User: The target is an HPt domain-containing protein from an unclassified Pedobacter, possibly just one domain: MNNTNEIAKPLDLSFLEKMSGNSPKFILNMIDLFISQMPVLLSTVEEAMSQKDLDKIASTVHKMKTSFTYFGRADITEQLKAIEQQALDRMDIKTLSMCLEDLKVPIGILTVQLHDYKSNFQF

The starting binder is a nanobody, numbered sequentially along its chain: EVQLVESGGGVVQPGGSLRLSCAASGSSERPIVGAWYRQAPGKQRELVALIVSSGRTLSADSVKGRFTISRVNAKDTVYLQMNSLRPEDTALYYCYMWGSEGSRFGDYWGQGTLVTVSS

Folding the sequences together gives this model.
């Protein structure tokens, strides 16, 4: 799927596999949670940015971080940590919005990859 | 509310070509990620190709060199050009979009369009 790695990293579930003892039910539940909750968290951050609510931005981004480590995307976790710290440091909303914008495509691609992974389990 | 409408499916002989299209009604905004999935009879649904808002694309190894996902600038339409079709490409093809540039996040699925490759 992803020969370029420039657009997408290969899906890496090794962390979840180790944590779960290779339990398919645990892995699928974590995928379902990500797919259902991440859009809500993104909408919450976008609303907080429109309201210039830096505390809400920081707290919501904080909630988002853990999921990406579970799916082998510690790089996204670190970018979210930076956004969280920038919000705590009262940085300009436009800067925070630009940094968040850079994450939307990678999050969407991860969601696509997770849907593909689920499909391989259901038969 | 956003609805995905696919078209372009049909019956074609091996070696032939088809072009699938997918439009989002109720919104004119580009998806953050657009994709095509397919499901053959008795098989699992699989990702065929994706395109991101910048225009960059990825395709499954099974269709590389034969299928191209694309979009037209200034439109919310995503295309799948399918060339050199083989009987194993027979499937129901689903359009998928994740998010939009207007800050709607989440999954959008089409109903599917059938492609049959047979002699």
């Amino acid at each position: 799927m992803n020969n370029t790695n420039e657009i997408a990293k290969p899906l890496d579930l090794s962390f979840l596999e180790k944590m779960s003892g290779n339990s398919p039910k645990f892995i699928l539940n974590m995928i379902d949670l990500f797919i259902s909750q991440m859009p809500v968290l993104l909408s919450t951050v976008e609303e907080a940015m429109s309201q210039k609510d830096l505390d809400k931005i920081a707290s919501t981004v904080h909630k988002m971080k853990t999921s990406f480590t579970y799916f082998g995307r510690a790089d996204i976790t670190e970018q979210l940590k930076a956004i969280e710290q920038q919000a705590l440091d009262r940085m300009d909303i436009k800067t925070l919005s630009m940094c968040l914008e850079d994450l939307k495509v990678p999050i969407g691609i991860l969601t696509v990859q997770l849907h593909d992974y689920k499909s391989n389990f259901q038969f | 509310e956003v609805q995905l409408v696919e078209s372009g499916g049909g019956v074609v002989q091996p070696g032939g070509s088809l072009r699938l299209s997918c439009a989002a009604s109720g919104s004119s905004e580009r998806p953050i990620v657009g994709a095509w999935y397919r499901q053959a009879p008795g098989k699992q649904r699989e990702l065929v190709a994706l395109i991101v808002s910048s225009g960059r694309t990825l395709s499954a190894d099974s269709v590389k060199g034969r299928f191209t996902i694309s979009r037209v600038n200034a439109k919310d339409t995503v295309y799948l050009q399918m060339n050199s079709l083989r009987p194993e490409d027979t499937a129901l093809y689903y359009c998928y979009m994740w998010g939009s540039e207007g800050s709607r996040f989440g999954d959008y699925w089409g109903q599917g369009t059938l492609v049959t490759v047979s002699s």

Where does it sit?

Advisor: Mainly on the target's helical stretches P39 to E46 and K104 to S119, plus loop residue I7. All structures and binding changes here are computed predictions, not observations.

User: The first round is S54D, in the binder's CDR2, where serine has no lasting target contact. Is it a predicted improvement or regression?

Advisor: An improvement, making it the incumbent, our best so far. Aspartate has no lasting contact either, so the contacts don't explain the gain.

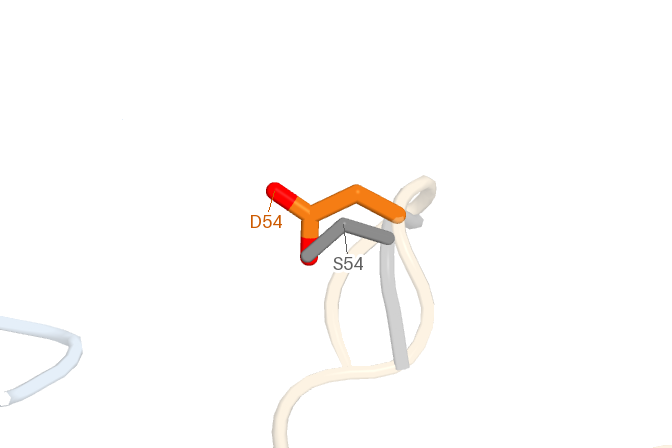
S54D has no target residue near enough to draw; close-ups show old side chains gray, new ones orange and target residues blue. Here and below, any dashes link polar atoms that lie close in one sampled model; the discussion ignores those that don't recur across predictions.

User: Next is W98N+D107F, in CDR3. W98 rests on target L42, I107, G108 and T111; D107 hydrogen-bonds to target H115. Is predicted binding tighter than the incumbent's?

Advisor: No, far weaker, so the incumbent stays. N98 hydrogen-bonds to the target's G108 backbone, and F107 lies against target I35, P39 and T111. Losing either the nonpolar cover or the histidine bond could be responsible.

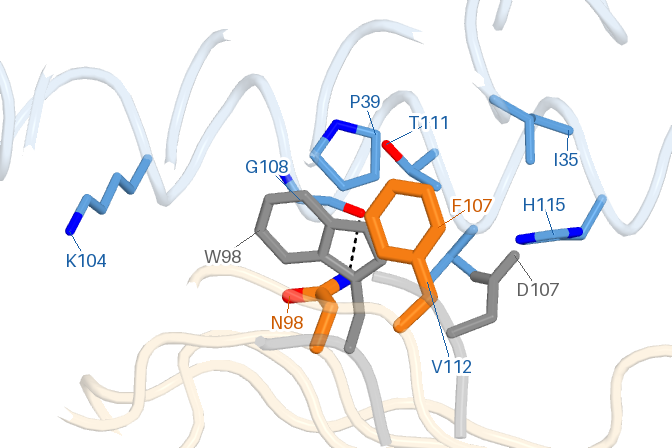
W98N+D107F, with target I35, P39, G108, T111 and H115.

User: In L50A+D107E, CDR2's L50 only grazes target I7 and V112, while D107 bonds to target H115. My colleague expects weaker binding. Does the prediction agree?

Advisor: No, it is stronger, and both mutations carry forward. A50 brushes target I109, E107 keeps the hydrogen bond, and binder Y37 gains contact with H115. The interface may settle better, though neither mutation is isolated.

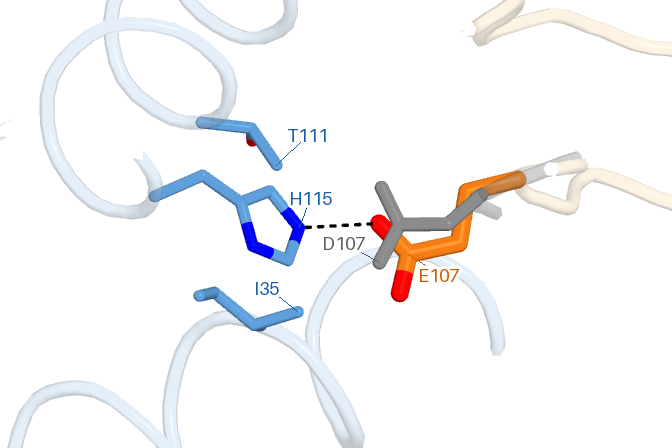
D107E, with target I35, T111 and H115.

User: L58Y changes a CDR2 leucine touching target I7. Improvement or regression, as modelled?

Advisor: A regression, and it is dropped. Tyrosine still meets I7, while binder V33 trades target I109 for V112. The larger ring may nudge the fit.

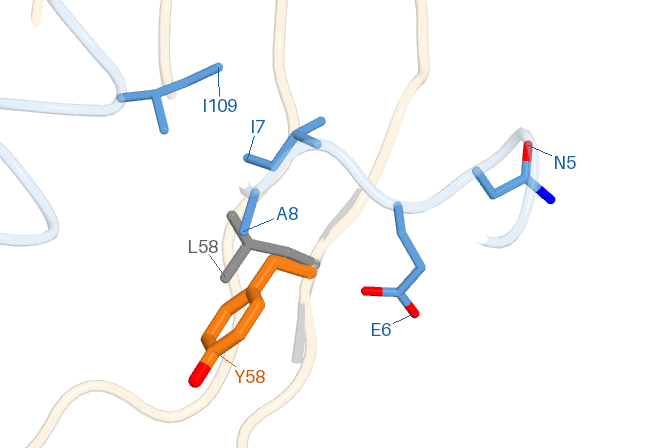
L58Y, with target E6, I7, A8 and I109.

User: S103D+F105L alters CDR3, where S103 touches target E46 and F105 covers target P39, L42, E46 and K104. Does computed binding tighten?

Advisor: No, it weakens sharply, and the incumbent holds. D103 puts negative charge beside the target's E46, and L105 loses contact with that glutamate. Repulsion is plausible, though the smaller side chain may contribute.

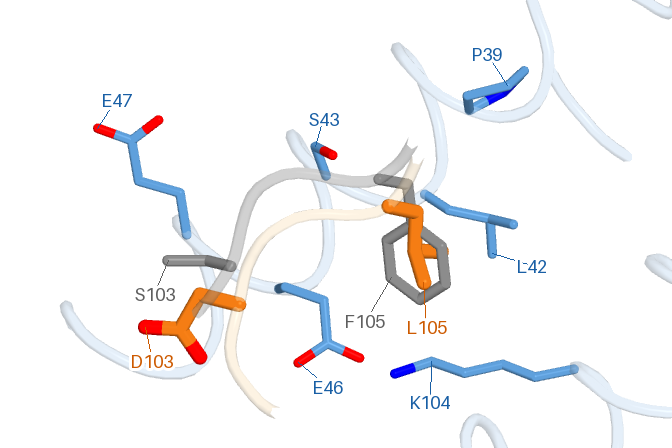
S103D+F105L, with target P39, L42, E46 and K104.

User: Y96H+F105Q replaces that same phenylalanine and CDR3's Y96, which lies against target V112 and H115. Is my colleague right to expect poorer binding?

Advisor: Yes, it is predicted to be much poorer and is discarded. The nanobody shifts, H96 and Q105 merely skim target H115 and V40 respectively, and binder Y37 loses its hydrogen bond to the target's V112 backbone. These polar replacements probably suit the nonpolar surfaces badly.

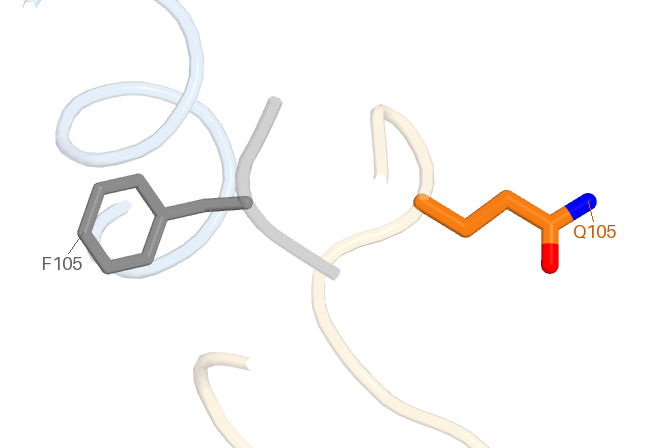
F105Q, with the old binder overlaid on the new pose and no target residue near enough to draw.

User: In I32Y+S103R, CDR1's I32 contacts target K104 and V105, and S103 touches target E46. Is this a predicted gain or loss?

Advisor: A gain, giving a new incumbent. Y32 keeps both contacts and hydrogen-bonds to target E101. R103 lies along target E46 and S50 and forms a salt bridge with E47. Either could help, since both suit acidic neighbors.

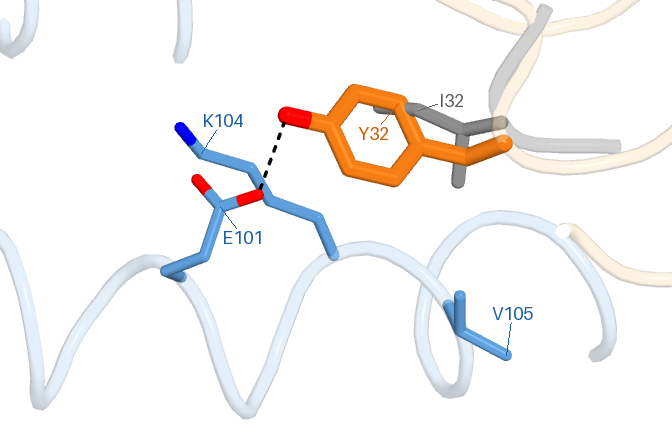
I32Y, with target E101, K104 and V105.

User: R103G removes that salt-bridging arginine. Is modelled binding tighter?

Advisor: No, about as tight, so arginine stays. Glycine hardly reaches target S43 and E46. The bridge seems dispensable, which points toward Y32 for the previous gain.

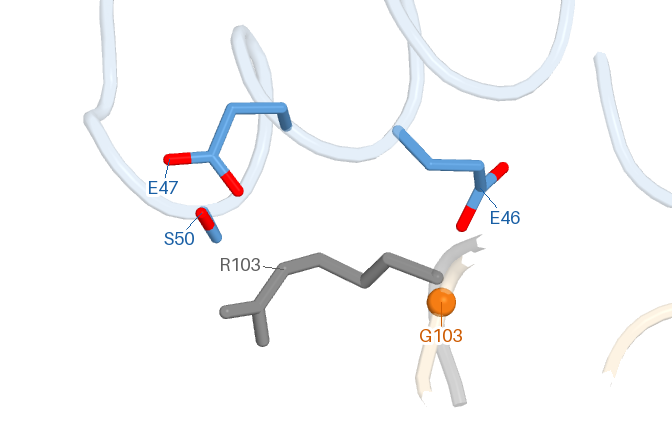
R103G, with target E46, E47 and S50.

User: In A50L+Y96F, A50 grazes target V112, and Y96 touches target V112 and H115. My colleague suspects weaker binding. Is that the prediction?

Advisor: No, it is comparable, and nothing carries forward. L50 meets V112 more fully, and F96 keeps both contacts, suggesting the hydroxyl is unnecessary.

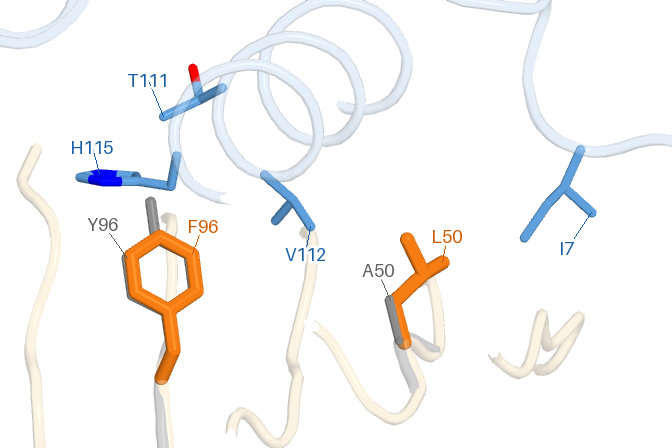
A50L+Y96F, with target I7, T111, V112 and H115.

User: Y96V+G106H changes that tyrosine again, plus a CDR3 glycine brushing target P39. Predicted improvement or regression?

Advisor: A large regression, and it is dropped. No reliable bound arrangement emerges, so contacts offer no explanation. Losing the ring or constraining the loop might matter.

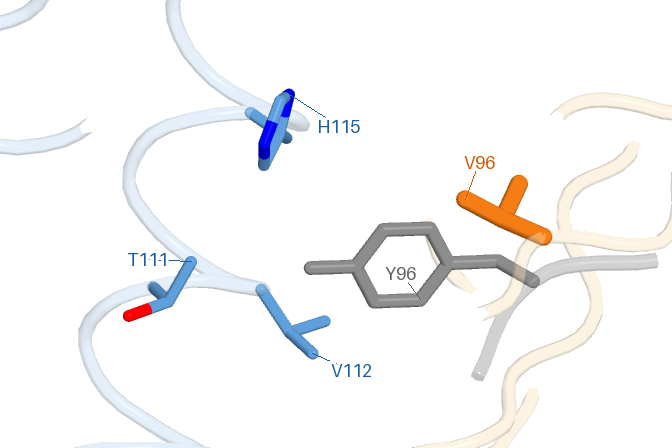
Y96V, with target T111, V112 and H115.

User: R103N replaces the arginine beside target E46, E47 and S50. Is it expected to bind more tightly?

Advisor: No, about equally, leaving the incumbent unchanged. Asparagine touches target E46 and hydrogen-bonds to E47. Positive charge again appears optional.

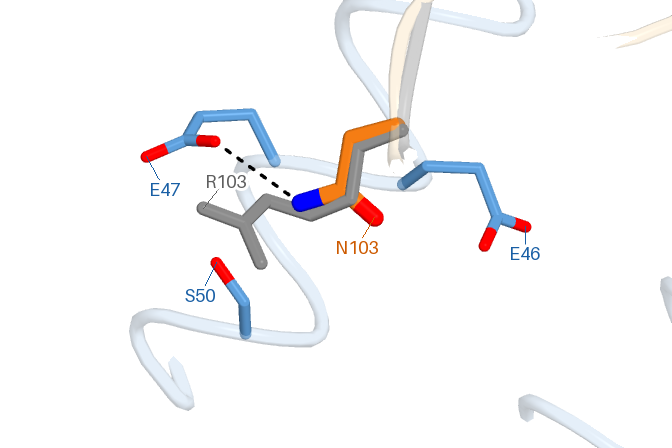
R103N, with target E46, E47 and S50.

User: In Y32Q+V52L, Y32 bonds to target E101, and CDR2's V52 contacts target I7, V105 and I109. Does my colleague's guess of poorer binding hold?

Advisor: Yes, predicted binding falls steeply, so both are dropped. Q32 keeps target K104 and V105 but loses E101, while L52 loses target I7. Either loss could matter.

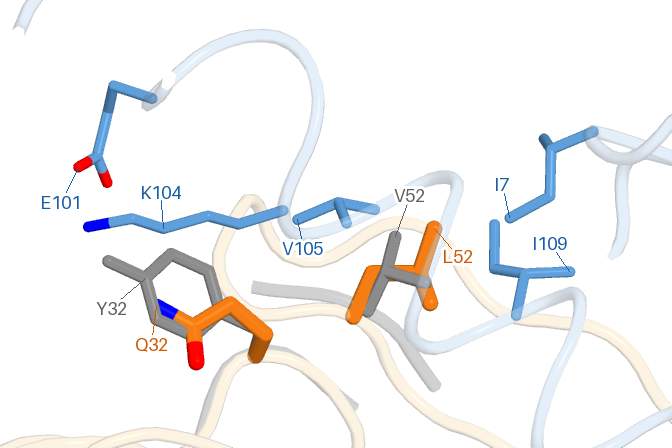
Y32Q+V52L, with target I7, E101, K104, V105 and I109.

User: Y32D+S53M swaps the same tyrosine and a CDR2 serine skimming target V105. Better or worse, as computed?

Advisor: Worse, and the incumbent stands. D32 sits near the like-charged target E101, and M53 finds no steady partner. Repulsion and the missing ring are plausible causes.

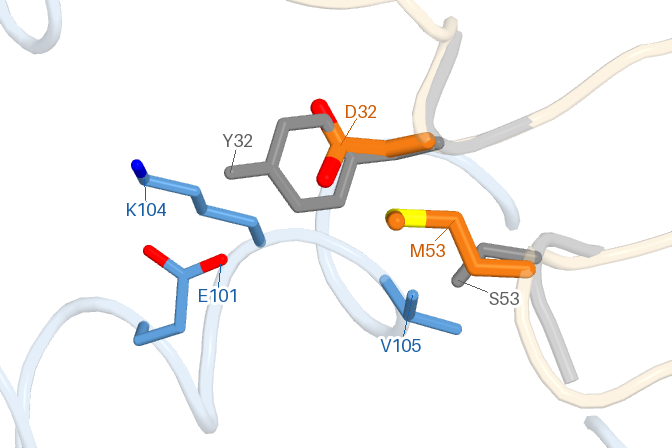
Y32D+S53M, with target E101, K104 and V105.

User: In R30K+F105Y, CDR1's R30 has no lasting contact, and F105 covers the target patch around L42. Does predicted binding tighten?

Advisor: No, it stays level, and neither is kept. K30 also lacks a partner. Y105 preserves the contacts and adds a hydrogen bond to target K104, perhaps only replacing bonds to water.

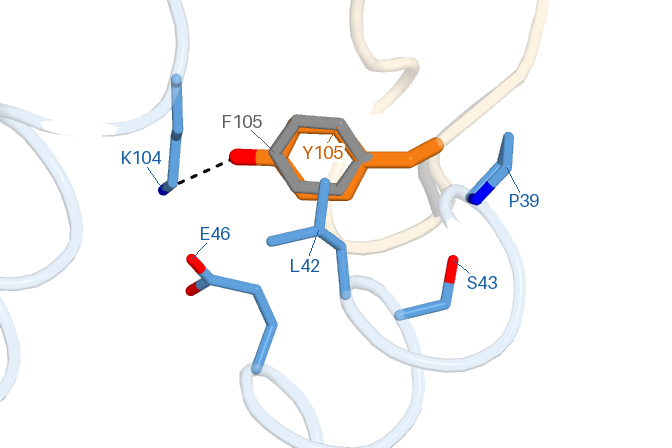
F105Y, with target P39, L42, S43, E46 and K104.

User: A50I+G106W enlarges residues that lightly touch target V112 and P39, respectively. My colleague expects a loss. Does the model?

Advisor: No, predicted binding is similar, and the incumbent remains. I50 rests against target V112, while W106 has no stable contact. Position 106 apparently accepts bulk, making Y96V the likelier cause of the earlier collapse.

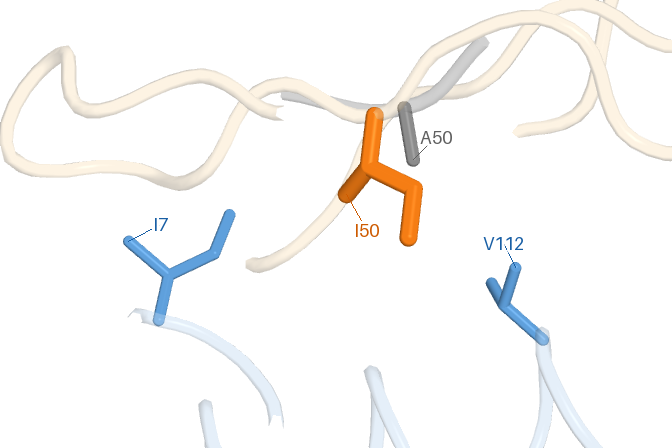
A50I, with target I7 and V112.

User: W98F+F105I shrinks two CDR3 residues that share target L42 and K104. Predicted improvement or regression?

Advisor: Neither; it is on par and isn't adopted. F98 retains only target G108, while I105 keeps target L42, E46 and K104. Binder R30 gains a salt bridge to target E101 as R103 loses its own. Smaller hydrophobic residues apparently suffice, which casts more suspicion on S103D in the S103D+F105L round.

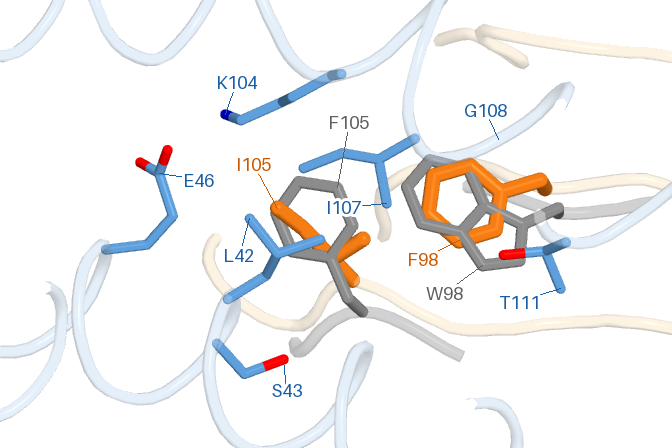
W98F+F105I, with target L42, E46, K104, I107, G108 and T111.

User: Which design comes out best?

Advisor: I32Y+L50A+S54D+S103R+D107E, predicted to bind far better than the start, with a confidently modelled interface: EVQLVESGGGVVQPGGSLRLSCAASGSSERPYVGAWYRQAPGKQRELVAAIVSDGRTLSADSVKGRFTISRVNAKDTVYLQMNSLRPEDTALYYCYMWGSEGRRFGEYWGQGTLVTVSS

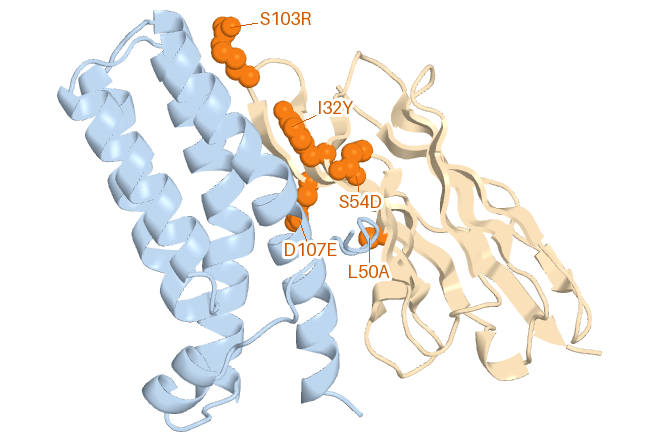
The final complex, with target pale blue, binder pale orange and mutated side chains as orange spheres.

User: So what does this target want from a binder?

Advisor: The predictions favor nonpolar cover for its helices: an aromatic at binder 96 against target V112 and H115, and hydrophobic residues at 98 and 105 over target G108 and L42. They favor tyrosine at 32, reaching target E101, and glutamate at 107, bonding to target H115. Binder V52 and L58 are best kept beside target I7, and framework Y37 and L47 hold target V112 and D116 in the final model. Aspartate at 54 helps for unclear reasons, while position 50 tolerates several aliphatic residues and 103 accepts arginine, asparagine or glycine.

Mostly on the evidence of paired mutations, the predictions argue against acids at 32 or 103, which face target glutamates, small polar replacements at 98 or 105, and histidine or valine at 96. Tyrosine at 58 is disfavored on its own.